Antibody Fv variants against a helix-turn-helix DNA binding domain protein

Target, a helix-turn-helix DNA binding domain protein: MSNRYYEPYSTELAADYKVPVETVDDSIDSALTEAALEDGWNGIPDLSDKVWNRIGSDVENRVIAAAREVTEELVIA

Starting Fv: VH: EVQLVQSGAEVKKPGASVKVSCKASGYSIILYAFHWVRQAPGQGLEWIGYIFLLVGSTTYARKFQGRVTMTADTSTSTVYMELSSLRSEDTAVYYCARSGSGDFLAIAYWGQGTLVTVSS VL: DVQVTQSPSSLSASVGDRVTITCRSSQSIIDFDGQSSLSWYLHKPGKAPQLLIYEASRRASGVPDRFSGSGSGTDFTLTISSLQPEDFATYYCQQSYRGVYTFGQGTKVEIK

Backbone model:
């Protein structure tokens, strides 16, 4: 289950990192899923700001990695 | 590289307000918490608060509640701190800073500081 | 709010000395993940503070391994195994339990 608190920022993040909005949404969903598994819970209840900071960092890393893969494909093609 | 560039020094009279800006270069201000910390002459570091846009959260130290407001402008990647009802004891270097990458809330990246002088 | 108190307030040391600074919190700061919400900073006049240690014992990126942190719960220690000329500075511990941040009063490390 994804947390919708970040949804208003998907468009801004997509613009910031120059990636499709779907890439941002997928990165956020993946980061939230990994946080849920690591913390041992089945939803997104009241997460602390410490957990949110980790999620933000994971999202950024995933978005940057996805953007890099697109660039490499264009160069190879 | 994370770079935080703050606005220039300010001289204010007691009772005025000051608004300090902090521009983050090379990435978004949405995904990380941005803190403000000050140091008055001869004193230690004092945490003022943070803004964390991803969560929609602002948290202020109790001492500053009612006098401080933190805002952000995502289109310019800039965070702001405004302190009102200034007194001489508010004279300090004000730092903006960002939380670190990874799984901690340590304050890892710091701006160059902004001197705010409050004098008659 | 959780308060943190450092000891000593200042110390004099020579290059090569082992230096130990303590920090005590007014209550346990163990977070939900079992980690203590305690960080250490180095601060020199005219410079921005520098993060050294987070989560009590984890060294920040680029920080030399002579800096180490230990402790859990309420009692924490920063150790500098062999003091270098660039290590003369003021050191701060900082708690971040439940999103409220508090710095200790600082420990000034001076040349003997």
């Amino acid at each position: 289950m994804s947390n919708r608190y970040y949804e208003p920022y998907s468009t801004e993040l997509a613009a910031d990192y120059k990636v499709p909005v779907e890439t941002v949404d997928d990165s956020i969903d993946s980061a939230l899923t990994e946080a849920a598994l690591e913390d041992g819970w089945n939803g997104i209840p009241d997460l602390s700001d410490k957990v949110w900071n980790r999620i933000g960092s994971d999202v950024e890393n995933r978005v940057i990695a996805a953007a890099r893969e697109v660039t490499e494909e264009l160069v190879i093609a | 590289e994370v770079q935080l560039v703050q606005s220039g020094a300010e001289v204010k009279k007691p009772g005025a307000s000051v608004k300090v800006s902090c521009k983050a270069s090379g990435y978004s201000i949405i995904l990380y918490a941005f803190h403000w910390v000050r140091q008055a002459p001869g004193q230690g570091l004092e945490w003022i608060g943070y803004i964390f846009l991803l969560v929609g959260s602002t948290t202020y130290a109790r001492k500053f509640q009612g006098r401080v407001t933190m805002t952000a402008d995502t289109s310019t990647s800039t965070v702001y701190m405004e302190l009102s009802s200034l007194r001489s004891e508010d004279t300090a270097v004000y730092y903006c800073a960002r939380s670190g990458s990874g799984d901690f809330l340590a304050i890892a990246y710091w701006g160059q500081g902004t001197l705010v002088t409050v004098s008659s | 709010d959780v308060q943190v108190t450092q000891s000593p307030s200042s110390l004099s040391a020579s290059v090569g000395d082992r230096v130990t600074i303590t920090c005590r919190s007014s209550q346990s700061i163990i977070d939900f993940d079992g980690q203590s919400s305690l960080s250490w900073y180095l601060h020199k006049p005219g410079k921005a503070p520098q993060l050294l240690i987070y989560e009590a014992s984890r060294r920040a990126s680029g920080v030399p391994d002579r800096f180490s942190g230990s402790g859990s719960g309420t009692d924490f220690t920063l150790t500098i195994s062999s003091l270098q000329p660039e290590d003369f500075a003021t050191y701060y511990c900082q708690q971040s339990y439940r999103g409220v941040y508090t710095f200790g009063q600082g420990t000034k490390v001076e040349i003997k």

The site is mostly helical. Target Y9, L13, Y17 and W52 offer nonpolar surface to CDR-H1 and CDR-H2, target D49 meets CDR-H2, target N53 meets CDR-H3, and target K50 faces acidic VL residues. Binder residues are marked VH or VL and numbered sequentially along each chain. The template is the best design so far. Every structure here is computed, and every outcome is inferred from those structures rather than measured.

1. What does VH V55->K + VH S99->L do to the starting Fv? Prediction: It ranks better and becomes the template. In CDR-H2, VH K55 keeps valine's contact with target W52 and adds a salt bridge to target D49. In CDR-H3, VH L99 trades a hydrogen bond to target N53 for packing. The new charge pair is a plausible reason, though either substitution may contribute.

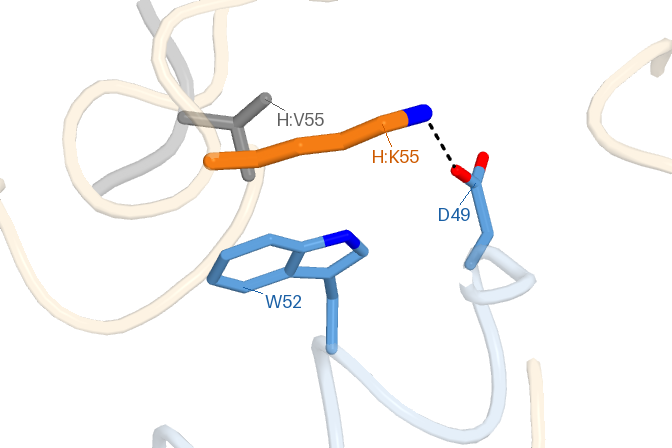
VH V55->K beside target D49 and W52, with the old side chain gray, the new one orange and target residues blue. Throughout, dashed lines are the polar contacts of just the one model drawn; the description keeps to bonds found in a majority of the models.

2. How does VH S28->R + VH G102->H compare? Prediction: It is expected to be a weaker binder. VH S28 in CDR-H1 rests against target D16, whereas arginine only grazes target Y17. VH H102 in CDR-H3 keeps the backbone hydrogen bond to target N53 but loses the one to target S57. A new salt bridge from VH D103 to target R54 apparently does not compensate.

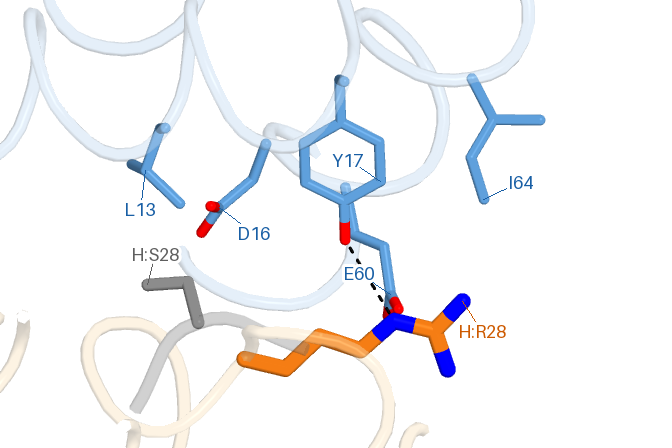
VH S28->R with target D16, Y17 and E60.

3. What comes of VH Y27->H + VH K55->V? Prediction: The rank is about the same, and the template stays. Either residue at VH 27 in CDR-H1 only brushes the target. Valine still touches target W52 but cannot form the salt bridge to target D49, and VH L54 loses its contacts with target Y5 and I55. The contacts do not explain why these losses are tolerated.

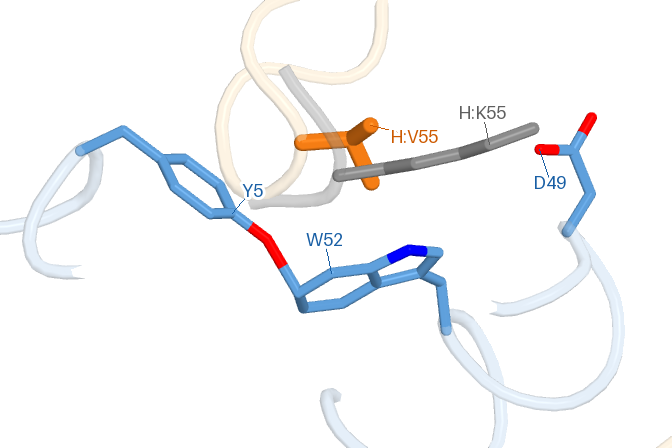
VH K55->V with target Y5, D49 and W52.

4. Where does VH F104->Y + VL F32->S land? Prediction: It is roughly level with the template and is not kept. VH 104 in CDR-H3 bonds to target N53 through its backbone, which either aromatic residue can do. In CDR-L1, serine gives up the ring's packing against target S48 and V51, suggesting that this contact matters little.

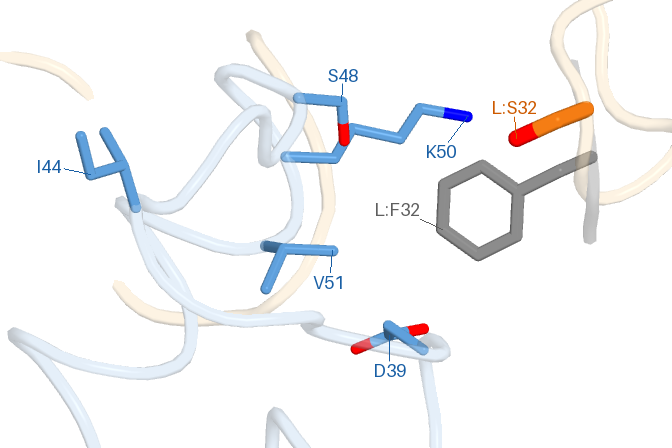
VL F32->S with target S48, K50 and V51.

5. What about VH K55->V alone? Prediction: It ranks far worse. The template's lysine pairs with target D49 and lies against target W52, while the variant cannot be placed reliably on the target. This points to a real role for the lysine, although it remains unclear why the same substitution is tolerated alongside VH Y27->H.

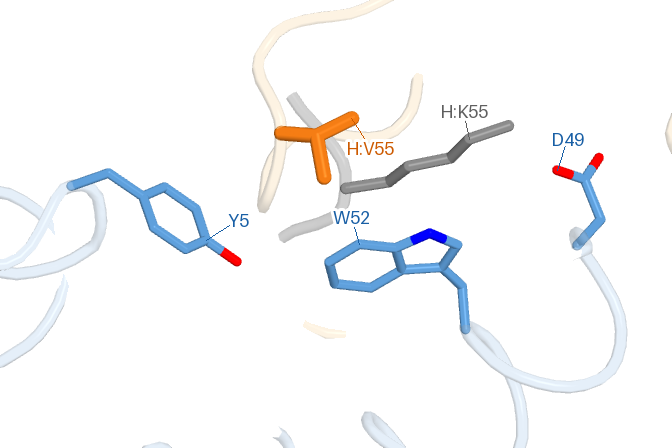
VH K55->V, laid onto the template's pose, with target Y5, D49 and W52.

6. How does VL R98->G + VL Y101->F fare? Prediction: A stronger binder is expected, and both CDR-L3 substitutions enter the template. VL 98 makes no lasting target contact before or after, and VL 101 loses a faint touch on target D49. Elsewhere, VL D31 gains packing against target K50 and VH L54 loses it against target I55. Removing a positive charge might suit a chain that faces a lysine, but the contacts offer no clear explanation.

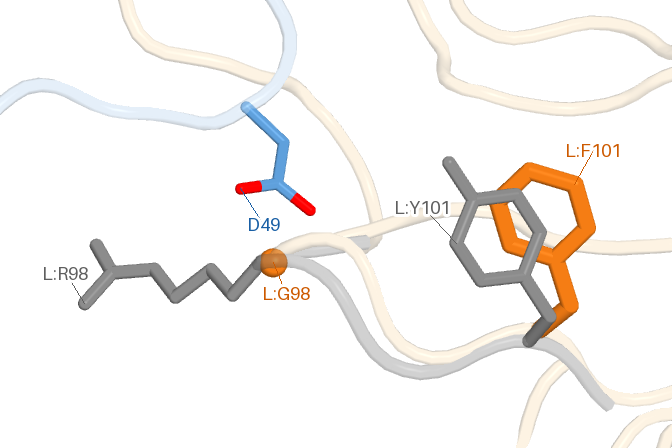
VL R98->G + VL Y101->F with target D49.

7. What follows from VH G100->D + VH L105->T? Prediction: This CDR-H3 pair ranks worse. Aspartate loses glycine's backbone hydrogen bond to target N53 and finds no steady partner. Leucine spans target D49 and K50, but the shorter threonine reaches only the latter. Either loss could account for the drop.

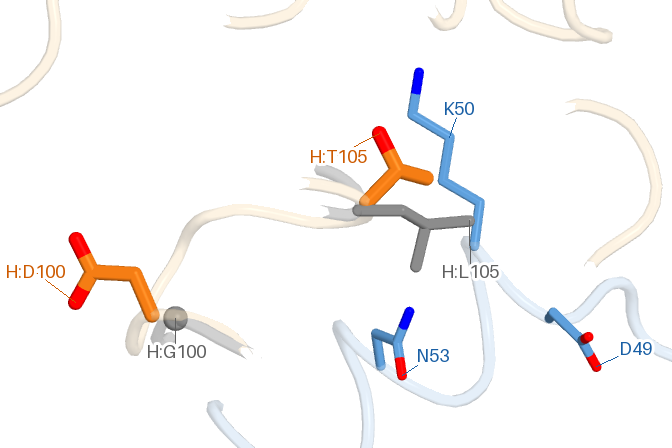
VH G100->D + VH L105->T with target D49, K50 and N53.

8. What is the effect of VH Y50->L + VH D103->Q? Prediction: The variant is expected to be a much weaker binder, and its position on the target is uncertain. In the template, VH Y50 of CDR-H2 hydrogen-bonds to target D49, and VH D103 of CDR-H3 lies against target R54. Leucine has no hydroxyl to donate, and glutamine removes a negative charge beside the arginine. Their effects cannot be separated here.

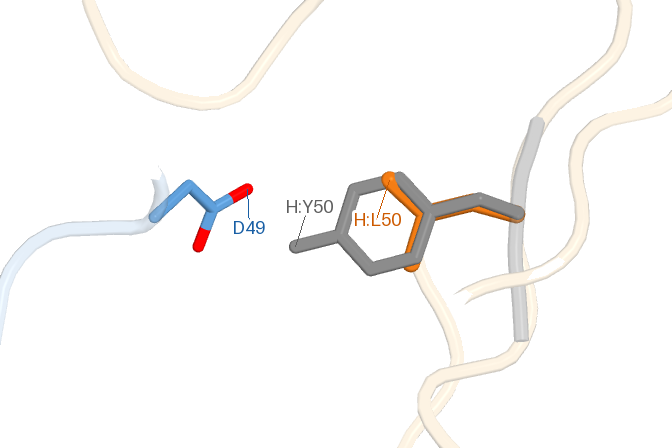
VH Y50->L, laid onto the template's pose, with target D49.

9. How does VH K55->V behave with the CDR-L3 substitutions in place? Prediction: It again ranks far worse. Valine now sits against target P8 and Y9, away from the lysine's partners, target D49 and W52. VH L54 also loses its backbone hydrogen bond to target Y5, and VH Y32 leaves target G56. The shift suggests that the lysine helps hold the Fv in register.

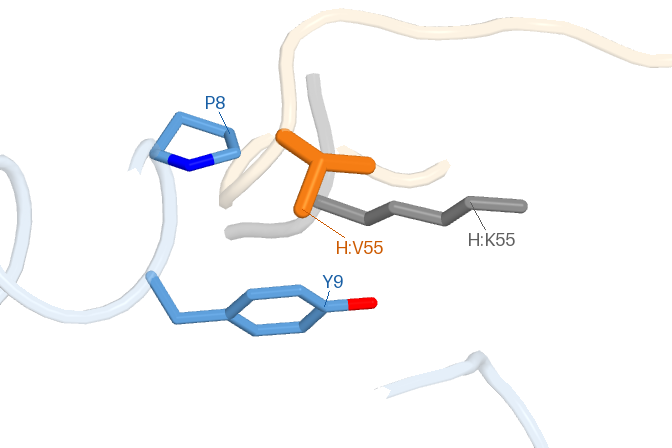
VH K55->V with target P8 and Y9, the template laid onto the variant's pose.

10. What happens with VH K55->H + VH G102->Q? Prediction: A much weaker binder is expected. Histidine packs against and hydrogen-bonds to target W52 but, being shorter and mostly neutral, makes no salt bridge to target D49. Glutamine loses glycine's backbone hydrogen bonds to target N53 and S57, though VH S101 picks up one to the latter. Both substitutions may be costly.

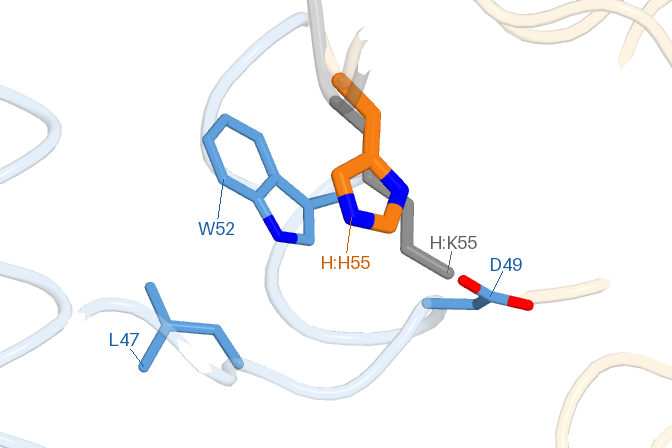
VH K55->H with target L47, D49 and W52.

11. What does VH F34->T do? Prediction: It ranks better and is carried forward. Neither residue at this CDR-H1 position makes steady contact with the target. Some packing is even lost, between VH Y32 and target G56 and S57, and between VL D33 and target K50. The contacts do not explain the gain, which may come indirectly from how the loop is supported.

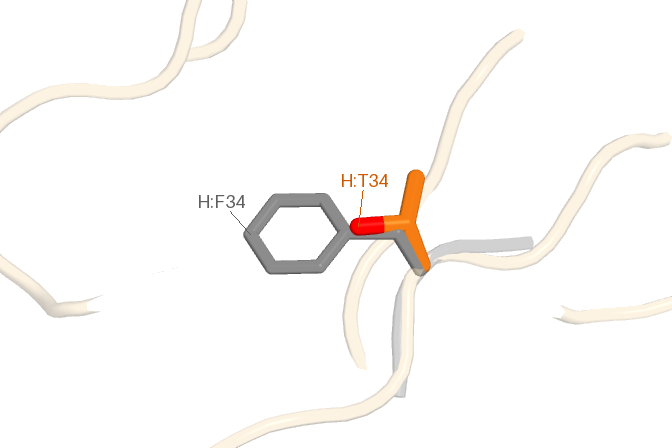
VH F34->T, with no target residue close enough to draw.

12. How does VH I30->V + VH K55->M rank? Prediction: It ranks worse than the template. The smaller valine in CDR-H1 still touches target Y9 and L13. Methionine has nearly lysine's reach and lies against target D49 and W52, but it is uncharged. The missing salt bridge is the likelier cause, though valine may share the cost.

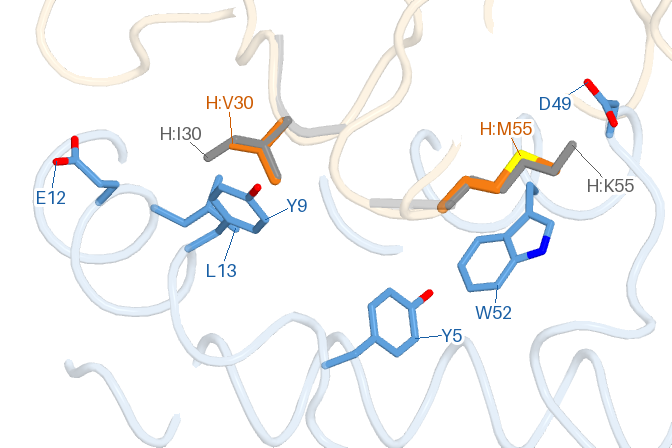
VH I30->V + VH K55->M with target Y9, L13, D49 and W52.

13. And VH K55->N + VH L99->T? Prediction: This is expected to be a weaker binder. Asparagine keeps contact with target W52 but not the salt bridge to target D49, and VH L54 loses its backbone bond to target Y5. Threonine hydrogen-bonds to target N53, where leucine packs. The result fits a preference for lysine at VH 55 without isolating it.

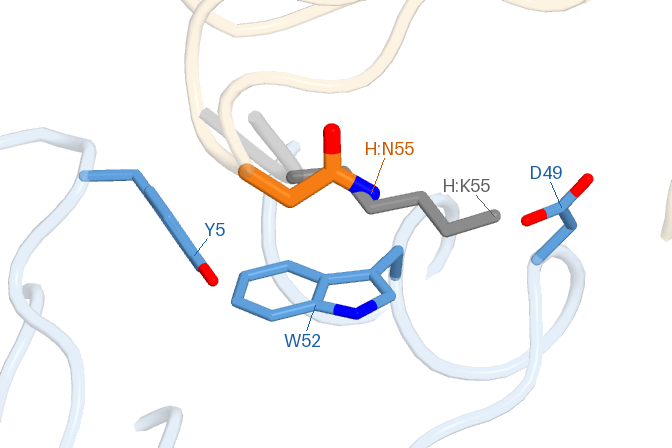
VH K55->N with target Y5, D49 and W52.

14. What results from VH F104->Y + VL S37->D? Prediction: The rank is essentially unchanged, so the template stands. VH Y104 retains the backbone bond to target N53. In CDR-L1, aspartate turns serine's glancing contact with target K50 into a salt bridge. That lysine already has acidic partners, so another may add little.

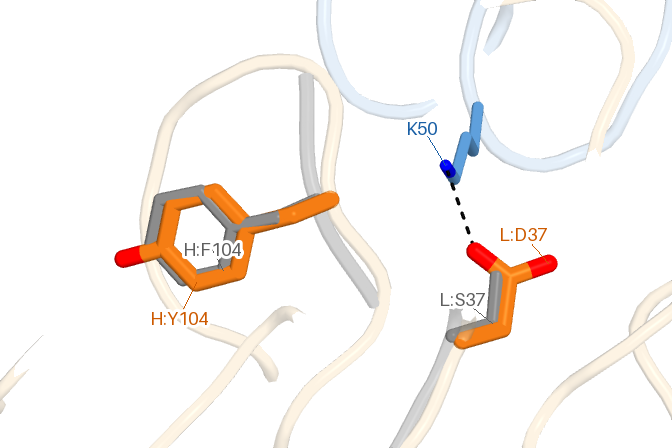
VH F104->Y + VL S37->D with target K50.

15. How does VL D31->R compare? Prediction: It ranks far worse, and no dependable binding arrangement emerges. This CDR-L1 aspartate packs against target K50 and forms a salt bridge with it. Arginine removes that pairing and probably sets a bulky positive group against a like charge.

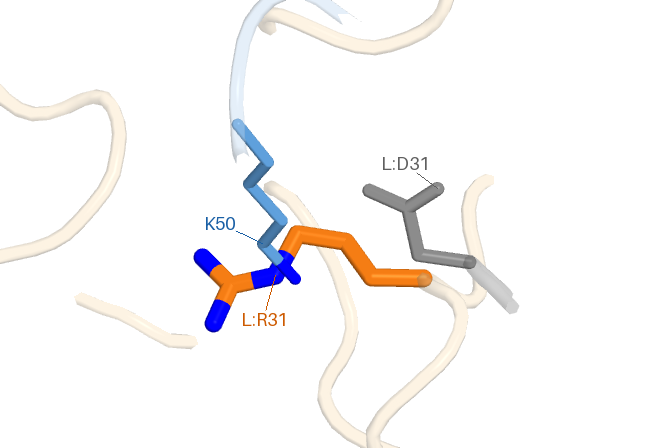
VL D31->R, laid onto the template's pose, with target K50.

16. What comes of VH L31->Q + VH G100->S? Prediction: It is expected to be a much weaker binder, with no trustworthy placement. In the template, VH L31 of CDR-H1 nestles among target L13, Y17, G56, V59 and E60, a largely nonpolar patch that probably suits glutamine poorly. Serine may also disturb the backbone bond from VH G100 to target N53.

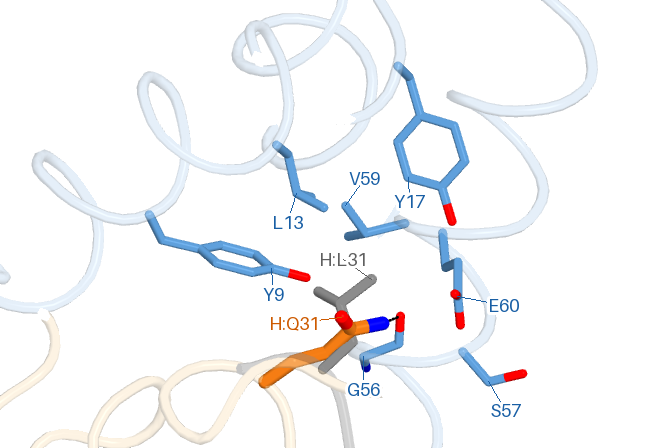
VH L31->Q with target L13, Y17, G56, V59 and E60.

17. Where does VH L31->Y + VH D103->E land? Prediction: The pair ranks far worse, and its docking is unresolved. Tyrosine may be too large for the space leucine fills between target L13, Y17 and V59. Glutamate keeps the negative charge that sits beside target R54 but is longer. Crowding at VH 31 seems the likelier cause, though neither substitution is tested alone.

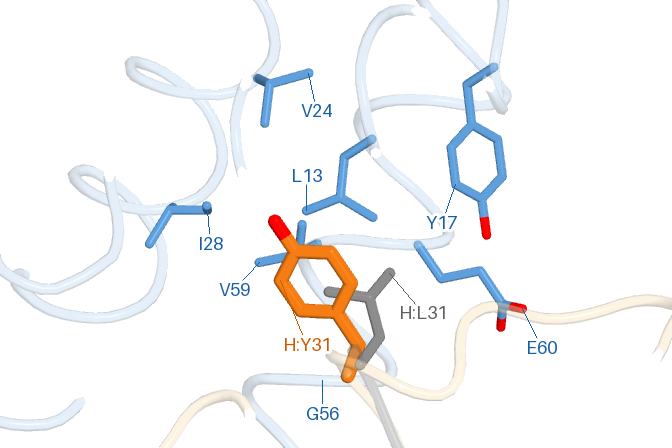
VH L31->Y, laid onto the template's pose, with target L13, Y17, G56 and V59.

The best design overall is the template from trial 11, which ranks far better than the start and has a confidently predicted interface. It carries VH F34->T + VH V55->K + VH S99->L + VL R98->G + VL Y101->F.

Final Fv: VH: EVQLVQSGAEVKKPGASVKVSCKASGYSIILYATHWVRQAPGQGLEWIGYIFLLKGSTTYARKFQGRVTMTADTSTSTVYMELSSLRSEDTAVYYCARLGSGDFLAIAYWGQGTLVTVSS VL: DVQVTQSPSSLSASVGDRVTITCRSSQSIIDFDGQSSLSWYLHKPGKAPQLLIYEASRRASGVPDRFSGSGSGTDFTLTISSLQPEDFATYYCQQSYGGVFTFGQGTKVEIK

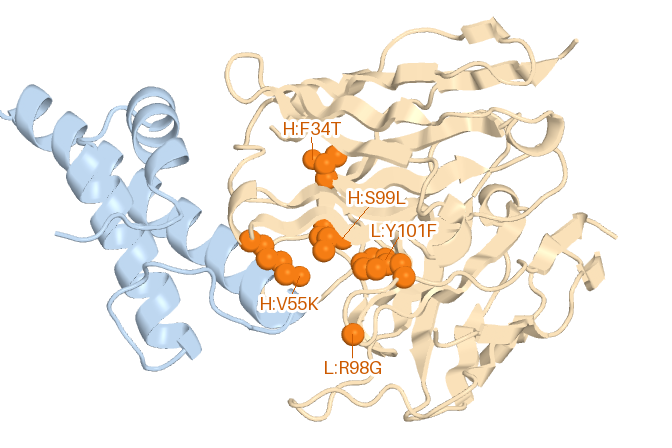
The whole final complex, with the target pale blue, the binder pale orange and side chains that differ from the start as orange spheres.

What does this target want from a binder? The predictions favor opposite charges facing target D49 and K50. Lysine at VH 55 pairs with target D49 while lying against target W52, and every variant that replaces it ranks worse, except the one also carrying VH Y27->H. VL D31, D33 and E55 surround target K50. Reversing the charge at VL 31 is strongly disfavored, while an extra acid at VL 37 brings no evident gain.

On the less direct evidence of paired substitutions, the predictions also favor a medium-sized nonpolar leucine at VH 31, a hydrogen-bonding tyrosine at VH 50, and glycines at VH 100 and 102, whose backbones bond to target N53. They argue against polar or bulky residues at VH 31 and against adding side chains to those glycines. VH 104 appears to accept either phenylalanine or tyrosine, and VL 32 seems tolerant. Away from direct contact, threonine is favored over phenylalanine at VH 34.